Interviewer: The target is an Immunity protein 40 domain-containing protein from Moraxellaceae: MPIELIQDFFVLCNDEKILILGGDIYEKLQDGQFVATYDNWYYEGYNFSESIEMANIYLNKLNEENLYVSFILNN

The starting binder is a nanobody: EVQLVESGGRLVRTGGSLRLSCAASGDISNINLMGWFRQAPGKEREVVAEIGRSYGVTWHADFVKGRFTISRDNAKNTVYLQMNSLKPEDTAVYYCAAQNIFSVAGRYDHWGQGTQVTVSS

Structure prediction before any mutation:
Amino acid sequence: MPIELIQDFFVLCNDEKILILGGDIYEKLQDGQFVATYDNWYYEGYNFSESIEMANIYLNKLNEENLYVSFILNN
Amino acid sequence: EVQLVESGGRLVRTGGSLRLSCAASGDISNINLMGWFRQAPGKEREVVAEIGRSYGVTWHADFVKGRFTISRDNAKNTVYLQMNSLKPEDTAVYYCAAQNIFSVAGRYDHWGQGTQVTVSS
Repeated sequence: MPIELIQDFFVLCNDEKILILGGDIYEKLQDGQFVATYDNWYYEGYNFSESIEMANIYLNKLNEENLYVSFILNN
Repeated sequence: EVQLVESGGRLVRTGGSLRLSCAASGDISNINLMGWFRQAPGKEREVVAEIGRSYGVTWHADFVKGRFTISRDNAKNTVYLQMNSLKPEDTAVYYCAAQNIFSVAGRYDHWGQGTQVTVSS
């Protein structure tokens, strides 16, 4: 998803008590292709609120344009 | 409306310690994150540390790791920055900031007026 929409996703995860296990960061090129940036984070705990805060803090420091995140959830 | 008031900035000697406080008031129920930023003369503002409002996950910039610690007291709606082993390079205006739950990523919506920290040689 576009990084600009992650706050709406975090609201959903909080309401549904969804555990975010981590995610991977992609950049969308001018031709519409996605390339891996190799930026990622990982959460090994058991608390959904902590997992959302870790994700938020990590993603909040990314300042590049055209970034997309693929979240890893607890399925 | 959210108001952030920093306090505790002063002149200290190299190697000294200082604790900054940021009191939050107003409509604070929708705050996701709070953080400390700093800006030295002629430099861009940079993030020093961040803390989550719900669980309290913390993050510290590499240039302050081991020396500065962000913390909170939710009963007082206050965030702290404990600053140890201060160096002249830490001289800056320190700002408290808060991000709303509905804000875009990377944006802090509310800012204090800043508190001056000066570290003498």

Where do they meet?

Designer: The structures are models, so every effect on binding is a prediction, not a measurement. Numbering is sequential along each chain, with no antibody scheme. The site is mostly helical. The binder's CDR2 lies along the target from Asn47 to Lys61, while CDR1 and CDR3 bridge that stretch and the helix carrying target Ile6, Gln7 and Val11. Each trial is built on and compared with the template, the best design so far.

Interviewer: What does the CDR2 swap Tyr55Gln do?

Designer: It ranks worse. The tyrosine rests against target Asn47, Glu50 and Glu53. The variant has no reliable pose, so blaming the lost ring surface is an inference.

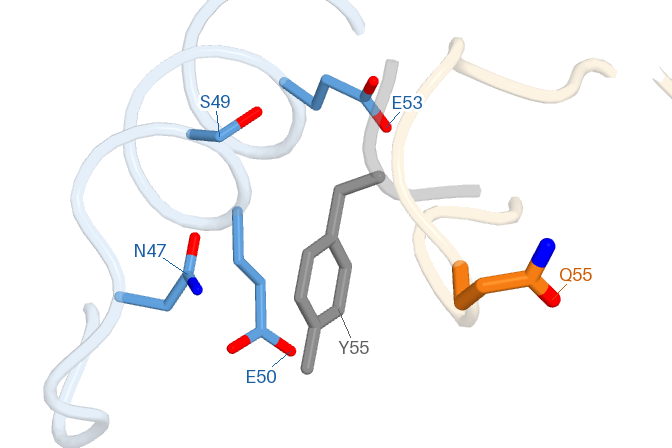
Tyr55Gln is overlaid on the template's pose, with the old side chain gray, the new one orange, and target Asn47, Ser49, Glu50 and Glu53 blue. Only one of the repeated predictions is pictured each time, with dashes for its possible hydrogen bonds; only those that persist from model to model count as bonds in the text.

Interviewer: And Gly52Tyr?

Designer: Predicted affinity is lower. The glycine grazes target Glu53 and Ile57. The variant's placement is uncertain, but there may be no room for a ring.

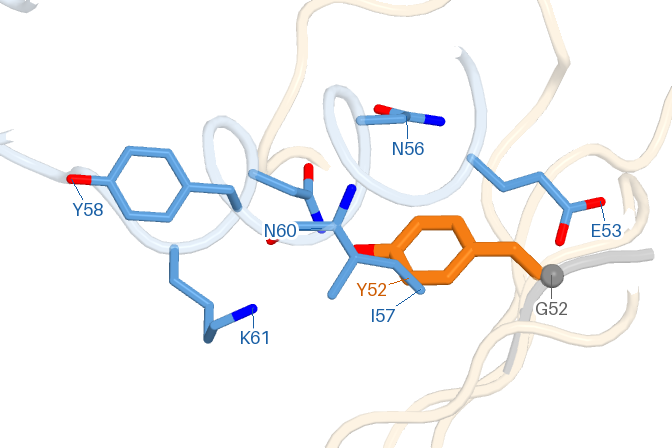
Gly52Tyr is overlaid on the template's pose near target Glu53, Ile57 and Asn60.

Interviewer: What about Arg53Lys?

Designer: It ranks about the same, and the template stays. Both residues only brush target Glu53, so exchanging these positive side chains apparently matters little.

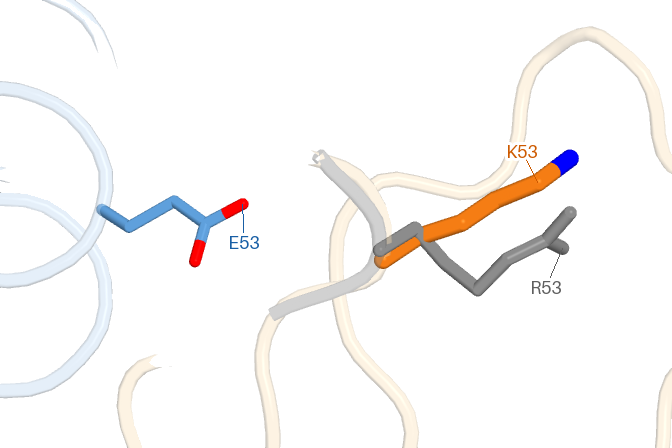
Arg53Lys is shown beside target Glu53.

Interviewer: In CDR3, how does Gly106Leu fare?

Designer: It ranks far better and becomes the template. Glycine offers just a backbone hydrogen bond to target Asn60, whereas leucine nestles among target Ile6, Gln7, Phe10, Leu59 and Asn60. It probably fills a largely hydrophobic hollow between the helices.

Binder Gln99, Ser103 and the Asn100 backbone also gain hydrogen bonds to target Gln7. In exchange, Gln99 loses its bond to target Asn60, and binder Tyr55 and Ala105 give up some packing.

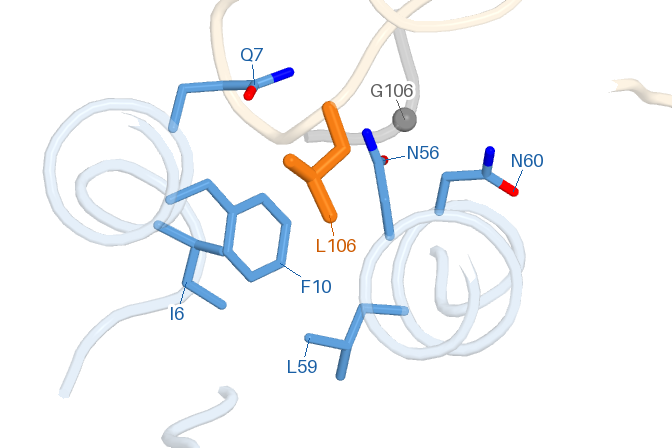
Gly106Leu is shown among target Ile6, Gln7, Phe10, Leu59 and Asn60.

Interviewer: What about Arg53Leu + Tyr108Phe?

Designer: Predicted affinity is higher, and both swaps carry forward. Before and after, binder position 53 hardly reaches target Glu53, and position 108 hardly reaches target Asn60. Both become less polar, but the contacts don't explain the gain, and neither swap can take the credit alone.

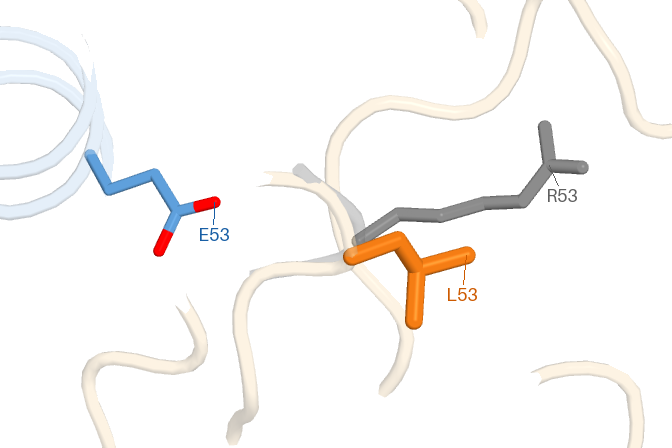
Arg53Leu is shown beside target Glu53.

Interviewer: And Gln99Lys?

Designer: The calculation strongly disfavors it. The glutamine hydrogen-bonds to target Gln7 and Asn56, and with lysine no dependable pose emerges. An amide can both donate and accept hydrogen bonds, while lysine only donates and brings a charge that may be costly to bury.

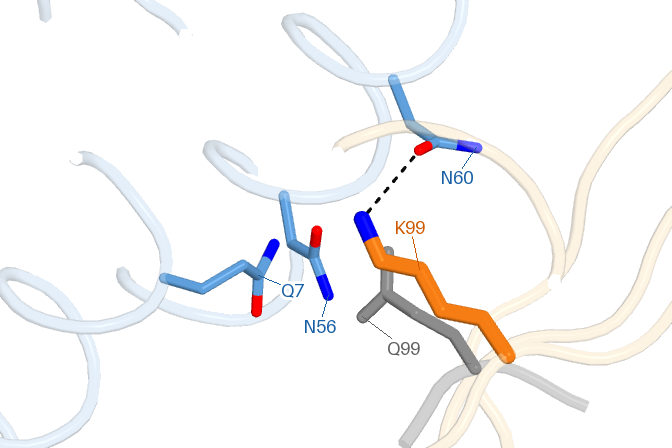
Gln99Lys is shown with target Gln7, Asn56 and Asn60.

Interviewer: How does Leu33Phe + Ser54Arg do?

Designer: It ranks far worse. In the template, Leu33 of CDR1 leans on target Asn56 and Ile57, and the Ser54 backbone bonds to target Glu53. The variant cannot be placed with confidence. Either larger side chain might crowd the helix, and this trial cannot separate them.

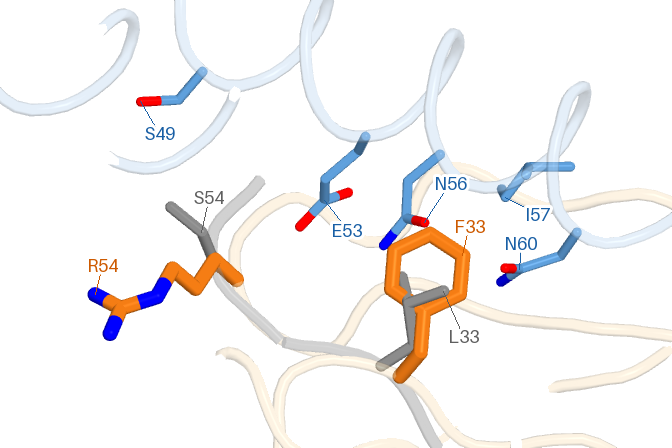
Leu33Phe + Ser54Arg is shown with target Ser49, Glu53, Asn56 and Ile57.

Interviewer: What happens with Phe108Leu?

Designer: It is predicted to bind much more weakly. Either residue only skims target Asn60, but other contacts shift. Binder Leu33 leaves target Asn56 and binder Asn100 loses its backbone bond to target Gln7, although binder Tyr55 regains packing against target Glu53. An aromatic ring at 108, whether tyrosine or phenylalanine, may support the shape of CDR3.

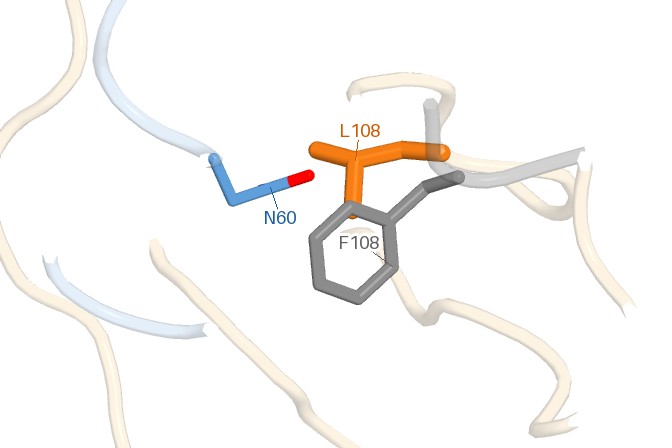
Phe108Leu is shown near target Asn60.

Interviewer: And Trp59Gln?

Designer: That ranks worse. Tryptophan covers target Ile57 and Lys61, while glutamine reaches only Ile57. A broad ring probably suits the hydrocarbon stem of the lysine, and a new contact between binder Ala105 and target Glu4 apparently does not compensate.

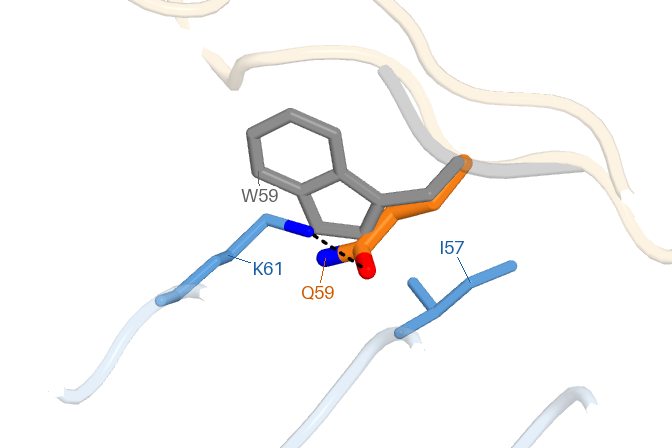
Trp59Gln is shown with target Ile57 and Lys61.

Interviewer: In CDR1, what does Asn32Thr do?

Designer: Predicted affinity is essentially unchanged, so the template keeps asparagine. Its hydrogen bond to target Gln7 gives way to threonine's glancing contact with Gln7 and Asn56, while binder Ile101 settles against target Val11. Either the bond is worth little or the new packing offsets its loss.

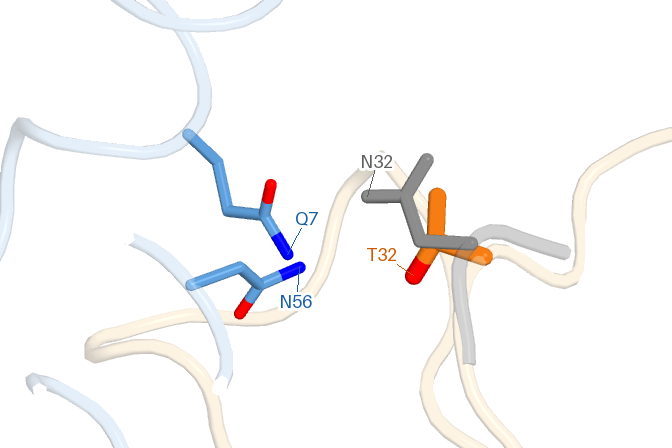
Asn32Thr is shown with target Gln7 and Asn56.

Interviewer: What about Glu50Trp on the binder?

Designer: Predicted affinity is far lower. The glutamate makes a hydrogen bond to target Asn60 and a salt bridge with target Lys61. Tryptophan yields no trustworthy pose, plausibly because it removes the complementary charge and adds bulk.

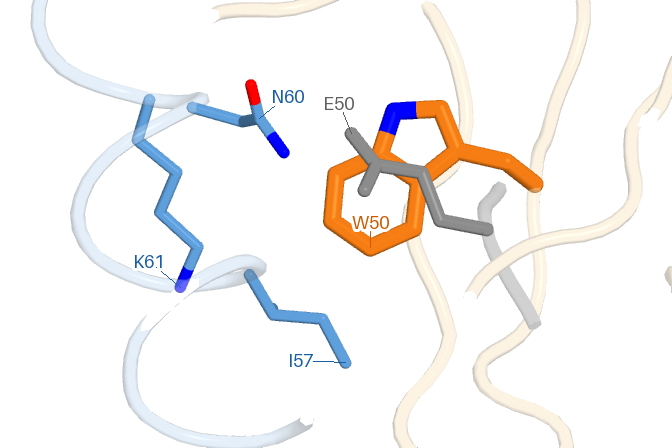
Glu50Trp is shown with target Ile57, Asn60 and Lys61.

Interviewer: And Ser54Arg by itself?

Designer: It ranks far worse. Serine belongs to a CDR2 turn whose backbone bonds to target Glu53, and the arginine variant has no settled pose. A positive charge might look attractive near a glutamate, but the long side chain may disturb that turn. This swap could account for the earlier pair's result, leaving the effect of Leu33Phe unknown.

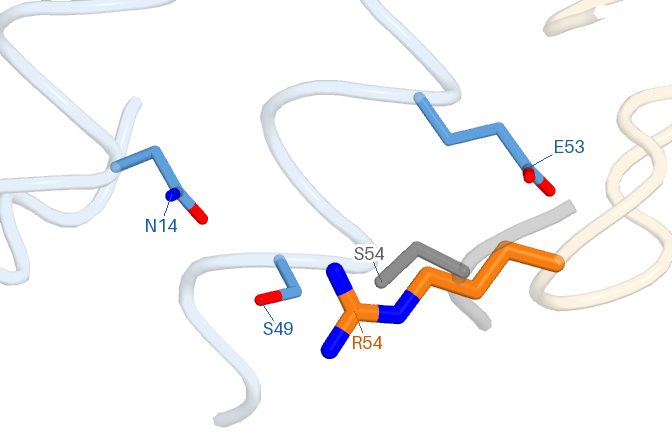
Ser54Arg is shown with target Asn14, Ser49 and Glu53.

Interviewer: How does Ile101Leu fare?

Designer: It is heavily disfavored by the calculation. Both isomers make only light contact with target Gln7 and Val11. However, binder Asn32, Gln99 and Asn100 all lose their hydrogen bonds to Gln7, with Gln99 turning to target Asn60. Isoleucine's branch near the backbone may hold the loop in the shape those bonds need.

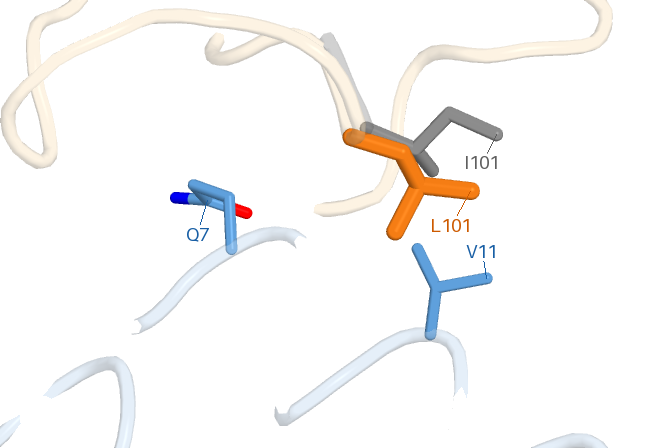
Ile101Leu is shown with target Gln7 and Val11.

Interviewer: What about Leu106Asp?

Designer: The variant is predicted to bind far more weakly. Leucine's packing around target Ile6, Phe10 and Leu59 disappears, and aspartate finds no lasting contact, consistent with a charge avoiding a hydrophobic hollow. Binder Glu50 also lets go of target Asn60 and Lys61, and binder Asn100 of target Gln7, while binder Arg107 comes to rest on Asn60.

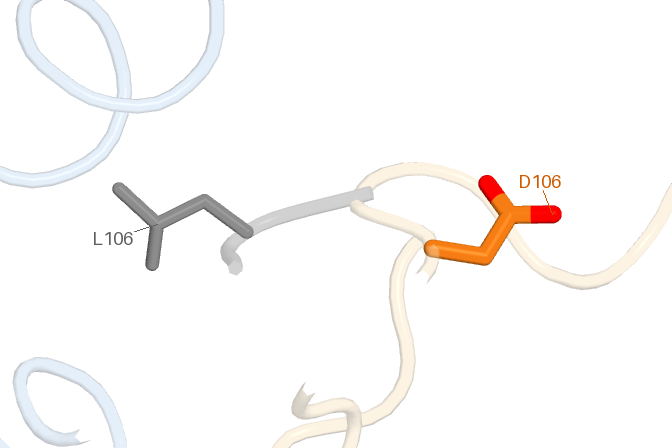
Leu106Asp is shown with the template overlaid on the variant's pose.

Interviewer: And Val57Phe + Gln99Asn?

Designer: Together they rank far worse. Valine fits against target Glu50, Glu53, Met54 and Ile57, and glutamine links target Gln7 and Asn56. The variant's pose is unresolved. Phenylalanine could be too large or asparagine too short, but the loss cannot be assigned to either.

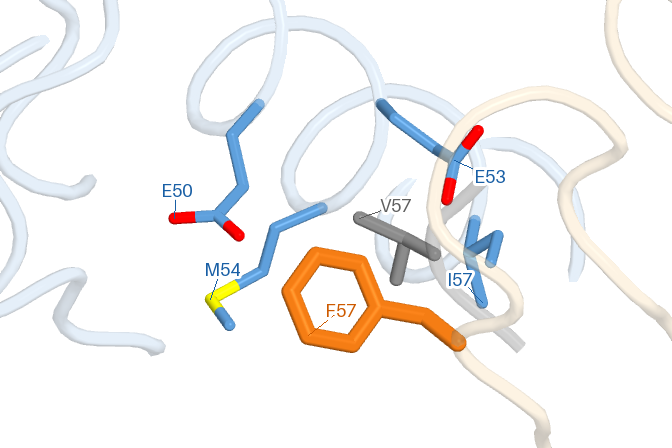
Val57Phe is shown with target Glu50, Glu53, Met54 and Ile57.

Interviewer: What does Asn100Ser do?

Designer: It is predicted to bind more tightly, and serine joins the template. The backbone bond to target Gln7 persists, and binder Ile101 now presses on target Val11. The smaller side chain may let the loop settle, though the same Val11 contact brings no net gain with Asn32Thr.

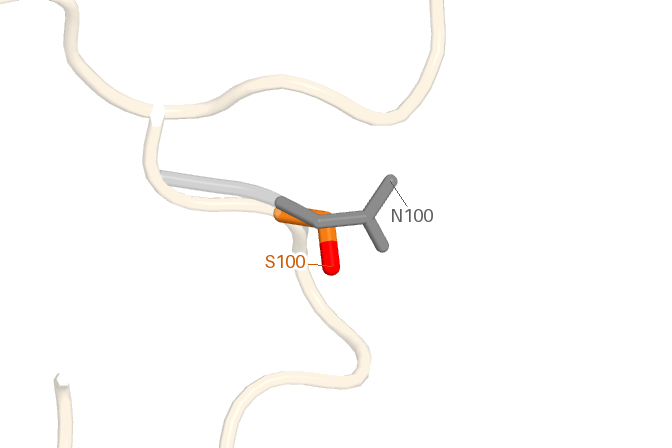
Asn100Ser is shown with no target residue close enough to draw.

Interviewer: And Gln99Leu?

Designer: It ranks worse, so glutamine stays. Leucine lies against target Asn60 but cannot make the hydrogen bonds to target Gln7 and Asn56. Taken with the lysine result, this suggests that the position suits a neutral, polar side chain.

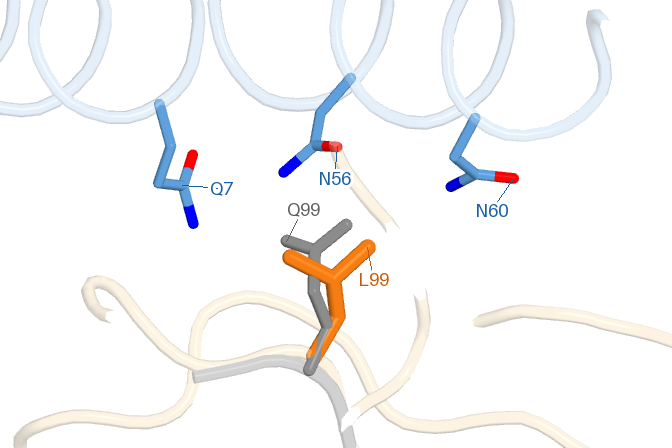
Gln99Leu is shown with target Gln7, Asn56 and Asn60.

Interviewer: Which design ranks best overall?

Designer: The one carrying Arg53Leu + Asn100Ser + Gly106Leu + Tyr108Phe. It ranks far better than the start, and its interface is predicted with confidence. Its sequence is: EVQLVESGGRLVRTGGSLRLSCAASGDISNINLMGWFRQAPGKEREVVAEIGLSYGVTWHADFVKGRFTISRDNAKNTVYLQMNSLKPEDTAVYYCAAQSIFSVALRFDHWGQGTQVTVSS

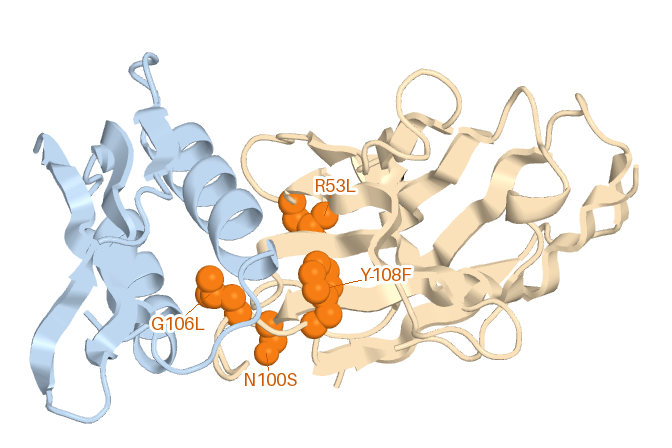
The whole complex shows the target in pale blue and the binder in pale orange, with side chains that differ from the start as orange spheres.

Interviewer: What does this target want from a binder?

Designer: The predictions favor a hydrophobic side chain at binder position 106, with leucine reaching target Ile6, Phe10 and Leu59. Beside it, they favor hydrogen bonds to target Gln7 from binder Gln99, Ser103 and the backbone of Ser100. Isoleucine at 101 and an aromatic ring at 108 appear to support that network despite limited contact of their own.

Along the other helix, they favor a compact CDR2 turn offering its backbone to target Glu53, with small residues at binder 52 and 54, Val57 packed close, and aromatic rings at 55 and 59. Binder Glu50 supplies the negative charge opposite target Lys61. Positions 32 and 53 tolerate some change.

The predictions argue against aspartate at 106, lysine or leucine at 99, and bulky replacements at 50, 52 or 54. They also disfavor leucine at 101 or 108, where shape seems to matter more than hydrophobicity alone.